# Fitting a nanobody to an ASCH domain-containing protein

The site on this ASCH domain-containing protein posed a problem of mixed chemistry. Across its strands, loops and a helix, hydrophobic side chains lay among glutamines, glutamates and basic residues. A binder had to cover the nonpolar surface while leaving nearby polar groups either a bonding partner or access to water.

Target sequence: MNLQLSLTKKWFEMTKAGIKTEDYRDITPYWFKRLYENKYQLDQKLKSFTQNTMTLGYPSKDDKERILKLEHKGIEIREGNPEWGAEPGKVYFVIKHGKIL

Starting nanobody (VHH) sequence: QVQLVESGGGLVQAGDSLRLSCAASGRTYSLPISAWFRQAPGKEREFVAAIFGNGVNRYYADSVRGRFTISKDNAKNTVNLRMNSLKSEDTAIYYCAAVDFDTRRKSSGGNNFDYWGQGTQVTVSS

Co-folded model of the target and the binder:
Amino acid sequence: MNLQLSLTKKWFEMTKAGIKTEDYRDITPYWFKRLYENKYQLDQKLKSFTQNTMTLGYPSKDDKERILKLEHKGIEIREGNPEWGAEPGKVYFVIKHGKIL
Amino acid sequence: QVQLVESGGGLVQAGDSLRLSCAASGRTYSLPISAWFRQAPGKEREFVAAIFGNGVNRYYADSVRGRFTISKDNAKNTVNLRMNSLKSEDTAIYYCAAVDFDTRRKSSGGNNFDYWGQGTQVTVSS
Repeated sequence: MNLQLSLTKKWFEMTKAGIKTEDYRDITPYWFKRLYENKYQLDQKLKSFTQNTMTLGYPSKDDKERILKLEHKGIEIREGNPEWGAEPGKVYFVIKHGKIL
Repeated sequence: QVQLVESGGGLVQAGDSLRLSCAASGRTYSLPISAWFRQAPGKEREFVAAIFGNGVNRYYADSVRGRFTISKDNAKNTVNLRMNSLKSEDTAIYYCAAVDFDTRRKSSGGNNFDYWGQGTQVTVSS
């Protein structure tokens, strides 16, 4: 399964360069539904992602310069790295990247 | 509304274990995410651990991974934090917090947790 994320230019370029290895999303109903199956007491397991597709904005499929595909390395809940845009003390869904595919 | 009350704090020695409890009251169905935070004197409040409403998905800060265990007790409607191998740097006020997706909420700049307890002091002497 593929997880698609949009990035600003700064974060897209740092991810492409292998510097930034994770992305942060607010703990909201939208992201909870995007990342986990069955958000209530029934079955709140992580979706079986294998790949992260990072885009700069919302490109067409033909704009390969604005699309980056990486291994998916899991989801955590924790504080993020302020050098990569996390607010100090704030907790996120942390989406981890592996190698560029 | 939901009220959170922590208990179980106290003074212990390095290497000891301690168990904190967070009792939830008010609205009765499970909150999707519950968590523990802590704040040491002169430091920013920091994340410790989180657990989902199903009691299965659990997440830990690197500083406590392997030493602390978060769990839920559905019979008592509590979220617990078992702290093993305590160190002096674990000294802090420990806060329980929870997220509620069922209400309108602002995305606050601080964090996404809607409910907070008043805290319980844990002091670890060497």

All structures and binding outcomes described here were predicted by a computational model, and none was measured. Each design was made from, and compared with, the best one so far, called the working design. Residues are numbered sequentially along each chain, without an antibody numbering scheme, and every replacement was in the binder.

## Design 1: I33H, F101L and G110D

F101 in CDR3 rested against target I27, T28, P29 and F32. I33 in CDR1 grazed target I27, I77 and F93, and G110 in CDR3 just reached target K90. With all three replaced, predicted affinity was much lower, and the binder could not be placed reliably. A smaller side chain at 101 and a polar one at 33 may both have weakened hydrophobic packing, but their effects could not be separated.

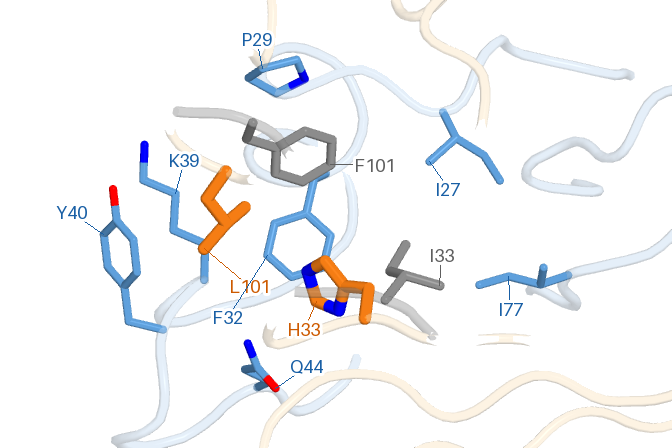
F101L and I33H are overlaid on the earlier pose near target I27, P29, F32 and I77, with old side chains gray, new ones orange and target residues blue. Dashes in these pictures mark polar contacts in a single prediction; the text counts only contacts that most of the models share.

## Design 2: F52V, N54F and Y59R

In CDR2, F52 contacted target F32, Y36, Q44 and I77, while the N54 backbone hydrogen-bonded to target Q44. Y59 hydrogen-bonded to target Y36 and lay against target E76 and I77. The combination was predicted to be strongly deleterious. No dependable binding geometry emerged, plausibly because two well-packed aromatic rings had been removed at once.

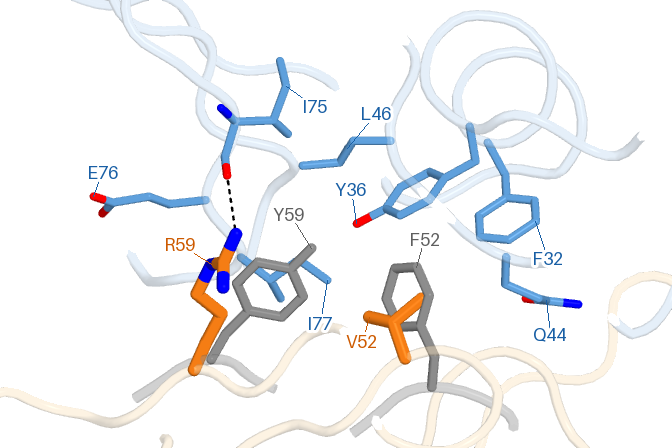
F52V and Y59R are shown with target F32, Y36, Q44, E76 and I77.

## Design 3: S108A, N112S and F113W

Among these CDR3 residues, S108 had no lasting contact, N112 leaned on target I27, and F113 covered target V91. Predicted affinity was lower after the replacements. W113 still met V91, but S112 only brushed I27. Either the shorter serine or the bulkier indole could have been responsible.

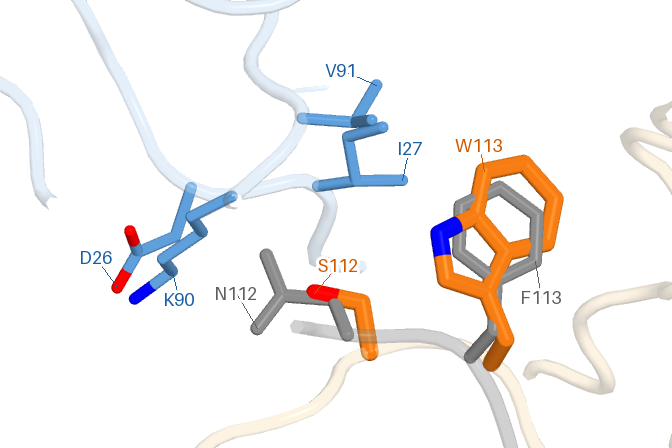
N112S and F113W appear beside target I27, K90 and V91.

## Design 4: F113L

F113, the CDR3 ring on target V91, was next replaced alone by leucine. This gave a much lower predicted affinity. L113 scarcely reached V91, and binder N112 lost its packing against target I27. Hydrophobicity alone was apparently insufficient here, and the reach and flat face of a ring seemed to matter.

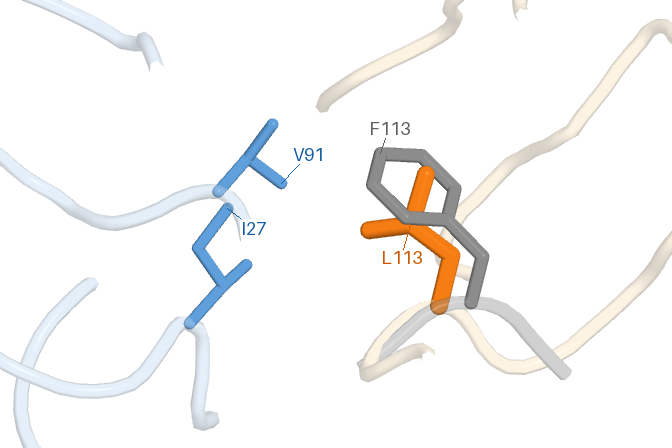
F113L is shown with target I27 and V91.

## Design 5: G53S

G53 in CDR2, which made only glancing contact with target Q44, became serine. The replacement was predicted to be beneficial, and this variant became the working design. S53 hydrogen-bonded to Q44 through both backbone and side chain, and also to the backbone of target Q41. Elsewhere, binder N57 gained a hydrogen bond to the Q44 backbone, and framework R65 formed a salt bridge with target E76. The small hydroxyl side chain probably helped by satisfying polar groups that glycine could not reach.

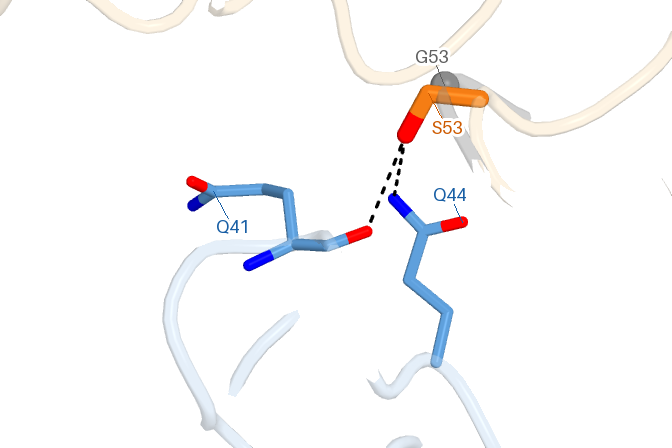
G53S is drawn next to target Q41 and Q44.

## Design 6: S34T, F52L and N111F

Neither S34 in CDR1 nor N111 in CDR3 had a steady partner, whereas F52 in CDR2 sat against target F32, Y36, Q44 and I77. Predicted affinity was higher, so all three replacements joined G53S in the working design.

L52 kept the old contacts except I77, T34 remained unengaged, and F111 grazed target K90. Binder N57 lost its hydrogen bond to target Q44, and binder N112 its packing on target I27. Leucine evidently sufficed at 52, but the contacts did not explain the gain, and no single replacement could be credited.

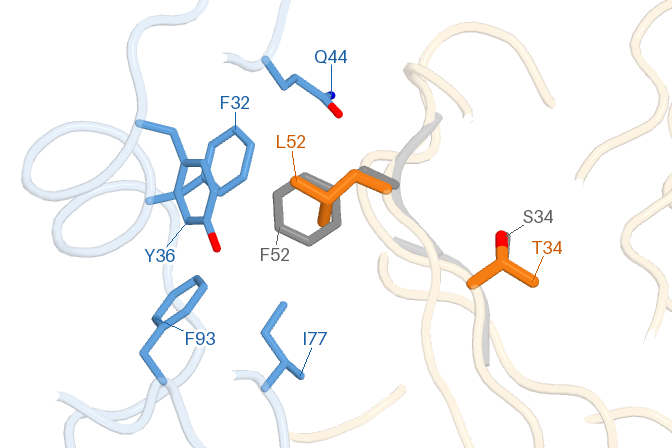
F52L and S34T are shown with target F32, Y36, Q44, I77 and F93.

## Design 7: N57Y, Y59Q and F101Y

In CDR2, N57 now only brushed target Q44, and Y59 bridged target Y36, E76 and I77. F101 in CDR3 covered the target patch around P29. These replacements left predicted affinity far lower, with no reliable model of the complex. Losing the ring at 59 or bringing a hydroxyl to the largely nonpolar patch at 101 could each have contributed.

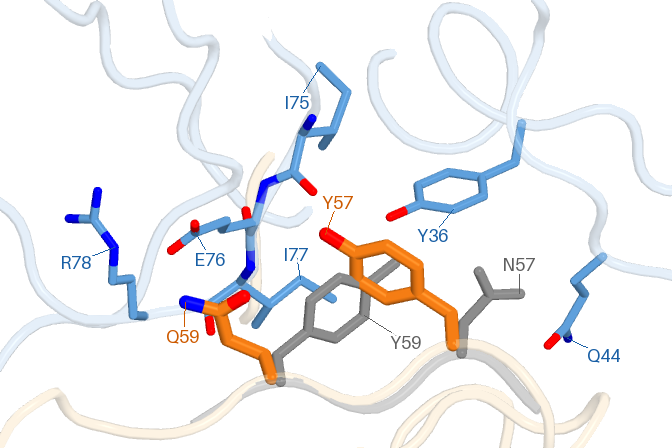
Y59Q and N57Y are overlaid on the earlier pose near target Y36, Q44, E76 and I77.

## Design 8: A50D

Aspartate replaced A50, a CDR2 residue in light contact with target I77. This single change was predicted to be severely deleterious, and the binder had no well-defined placement. A carboxylate beside isoleucine would probably shed water without gaining a partner. Even a marginal contact can therefore restrict which side chains fit.

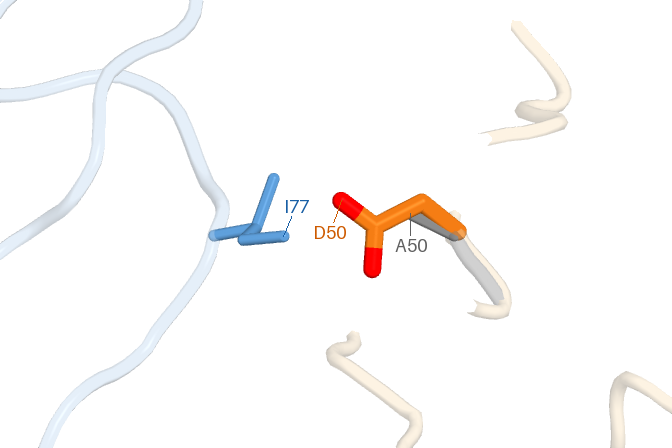
A50D is superimposed on the earlier pose beside target I77.

## Design 9: F111Y

F111 in CDR3, which just reached target K90, gained a hydroxyl. The replacement was predicted to be neutral and was not kept. Y111 packed more fully against K90, suggesting that extra contact with this flexible loop lysine was worth little.

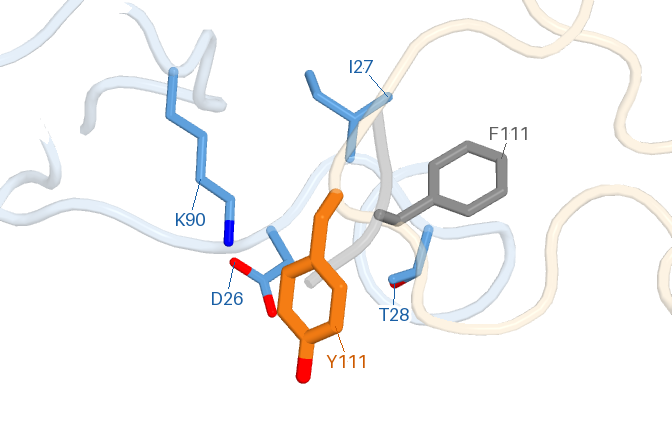
F111Y appears with target D26, I27, T28 and K90.

## Design 10: S53H, Y59E and F111V

S53 hydrogen-bonded to target Q44, Y59 engaged target Y36, E76 and I77, and F111 skimmed target K90. Predicted affinity was much lower for the triple replacement, and no trustworthy pose was found. Glutamate at 59 removed a ring and would have put negative charge near target E76, a plausible cause, although histidine at 53 may have added to the loss.

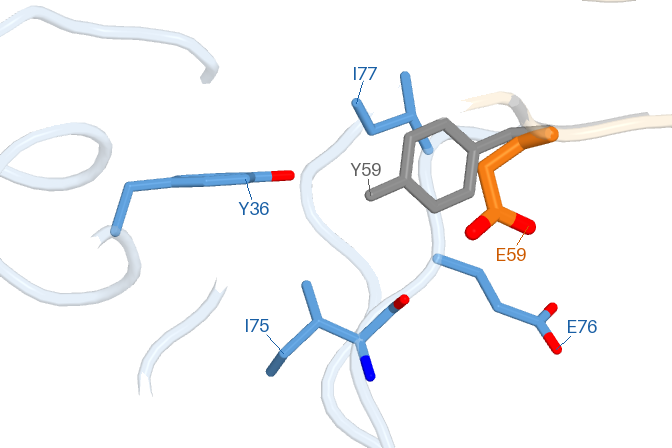
Y59E is shown among target Y36, I75, E76 and I77.

## Design 11: V99Y

Tyrosine took the place of V99, a CDR3 residue resting on target I27. The result was a lower predicted affinity. Y99 reached target F32 as well as I27, binder I33 gained packing on both, and binder T103 met target P29. However, binder L52 lost target F32, binder F101 lost target I27, and the binder N54 backbone lost its hydrogen bond to target Q44. The large ring seemed to win its contacts by displacing more useful ones.

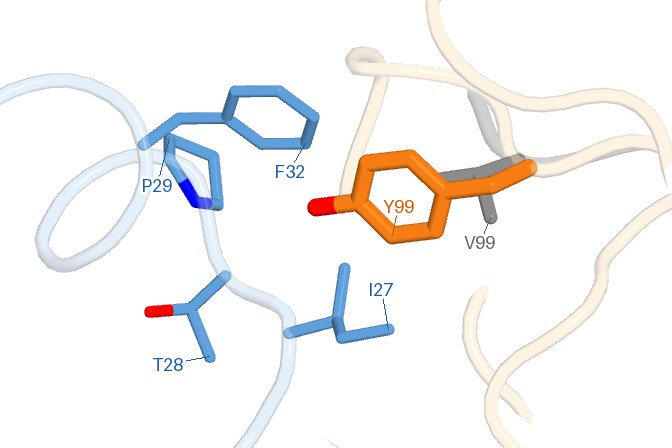
V99Y is drawn with target I27, T28, P29 and F32.

## Design 12: Y59F, V99I and F101Y

Y59 supplied a hydrogen bond to target Y36 and packing on target E76 and I77. V99 touched target I27, and F101 spanned target I27, T28, P29 and F32. Together, the three replacements were predicted to be strongly deleterious.

The binder shifted on the target. F59 now lay against target F32, Y36 and Q44, I99 kept I27, and Y101 had no stable contact. Binder I33 moved onto target I27, T28 and P29, while framework F47 lost its hold on target R78 and E79. Removing one hydroxyl and adding another may have favored this rearrangement, although neither change was tested alone.

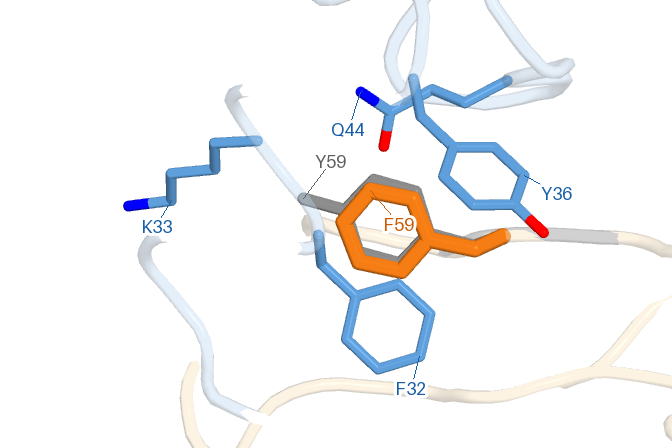
Y59F is shown near target F32, Y36 and Q44, with the old binder overlaid on the new pose.

## Design 13: S30T, S53W and S108K

S30 in CDR1 lightly touched target Q41, S53 in CDR2 hydrogen-bonded to target Q44, and S108 in CDR3 had no regular partner. Predicted affinity was essentially unchanged, and the working design was retained. Neither T30 nor K108 engaged the target steadily. W53 kept the backbone hydrogen bond to Q44 and lay against target L42, which perhaps offset the lost side-chain bond.

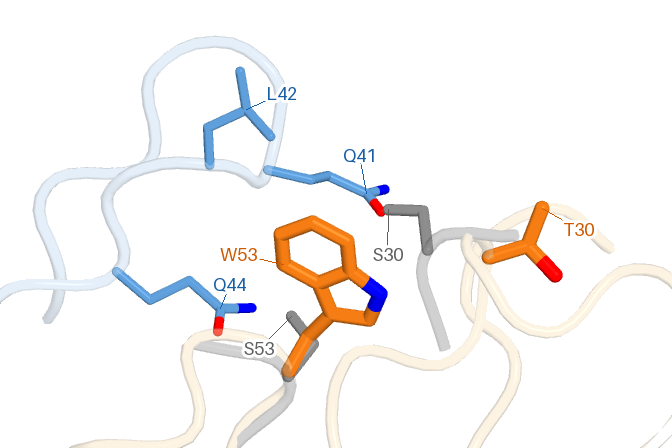
S53W and S30T appear beside target Q41, L42 and Q44.

## Design 14: Y59K

Y59, the partner of target Y36, E76 and I77, was changed alone to lysine. Much lower predicted affinity followed, and the complex could not be modelled with confidence. Any attraction to target E76 apparently failed to make up for the ring and its hydrogen bond.

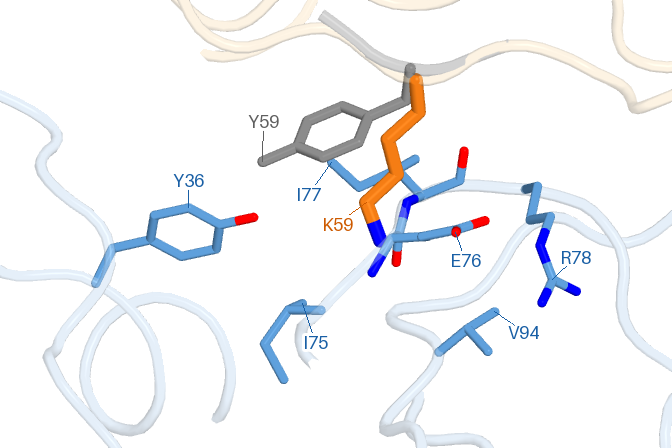
Y59K is overlaid on the earlier pose near target Y36, E76, I77 and R78.

## Design 15: P32G, I33R and L52Y

In CDR1, binder P32 grazed target F32 and Q44, and I33 rested on target F93. L52 in CDR2 fitted against target F32, Y36 and Q44. The set was predicted to be highly deleterious, and it yielded no reliable pose. Arginine may have buried a charge in hydrophobic surroundings, though a looser loop at 32 or a poorly accommodated hydroxyl at 52 could also have mattered.

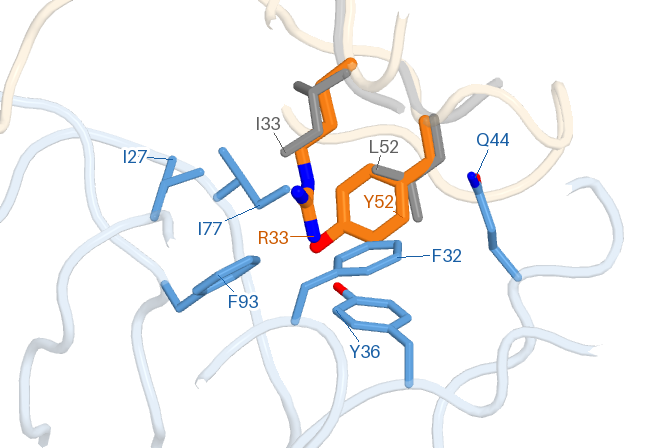
L52Y and I33R are superimposed on the earlier pose with target F32, Y36, Q44 and F93.

## Design 16: R58T, R104K and F111V

R58 in CDR2 and R104 in CDR3 made no persistent contacts, and F111 only skimmed target K90. These replacements were predicted to be neutral and were not carried forward. None of the new residues held on to the target. The tolerance of valine at 111 suggested that the loss in design 10 had come from position 53 or 59.

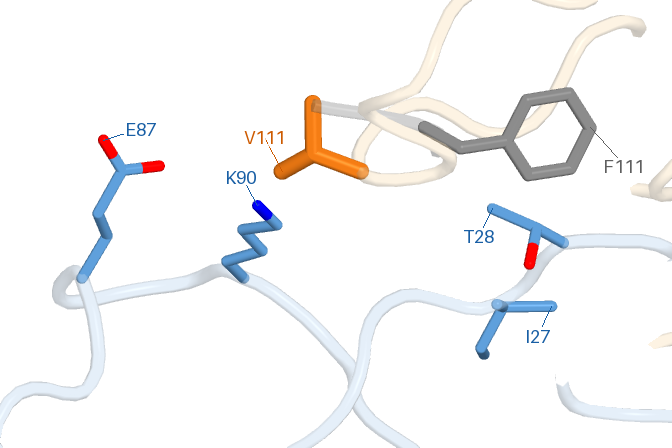
F111V is shown with target I27, T28, E87 and K90.

## Design 17: Y59V

Valine replaced Y59, which hydrogen-bonded to target Y36 and covered target E76 and I77. Predicted affinity was far lower, and no convincing pose remained. Although hydrophobic, valine was probably too short to span this surface, and its side chain offered no hydrogen bond.

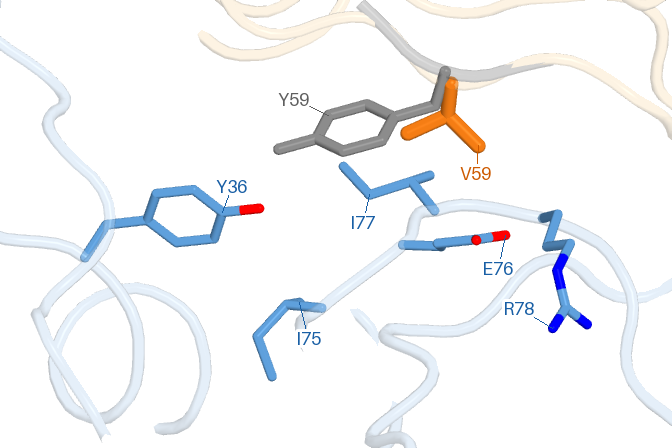
Y59V is overlaid on the earlier pose beside target Y36, E76 and I77.

## The resulting nanobody and the target's preferences

Design 6 was the best overall. It carried S34T, F52L, G53S and N111F, and its predicted affinity was much higher than that of the starting nanobody.

Final sequence: QVQLVESGGGLVQAGDSLRLSCAASGRTYSLPITAWFRQAPGKEREFVAAILSNGVNRYYADSVRGRFTISKDNAKNTVNLRMNSLKSEDTAIYYCAAVDFDTRRKSSGGFNFDYWGQGTQVTVSS

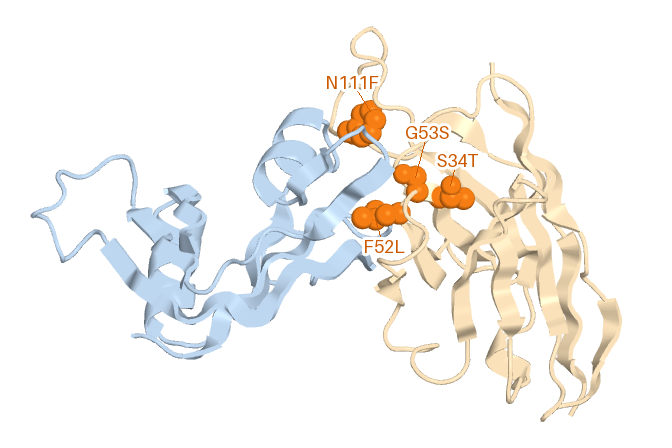
The whole final complex is shown with the target pale blue, the binder pale orange and side chains that differ from the start as orange spheres.

The predictions favored a broad hydrophobic surface on the binder. Framework F47 covered target I77, R78, E79 and V91, with binder F37 and F113 also meeting V91. Binder V99 and F101 shared target I27, F101 extended to target T28, P29 and F32, and binder I33 lay on target F93. Phenylalanine was much preferred to leucine at 113, and compact valine to tyrosine at 99, while leucine served at 52. Positions 37 and 47 were never varied, and 33 and 101 were changed only in combinations, so their requirements were less certain.

Polar contacts completed the modelled interface. Binder S53 and N54 hydrogen-bonded to target Q44, and binder R65 paired with target E76, though it also lay near the like charge of target R78. The clearest preference was for tyrosine at 59, which both packed on the target strand and hydrogen-bonded to target Y36. Every design without it had much lower predicted affinity, whereas binder positions 30, 58, 104, 108 and 111 tolerated change.

Overall, the predictions favored keeping the rings of Y59, F101 and F113, pairing CDR2 with target Q44, and avoiding a negative charge at 50, a bulky ring at 99 and, more tentatively, polar or charged side chains at 33.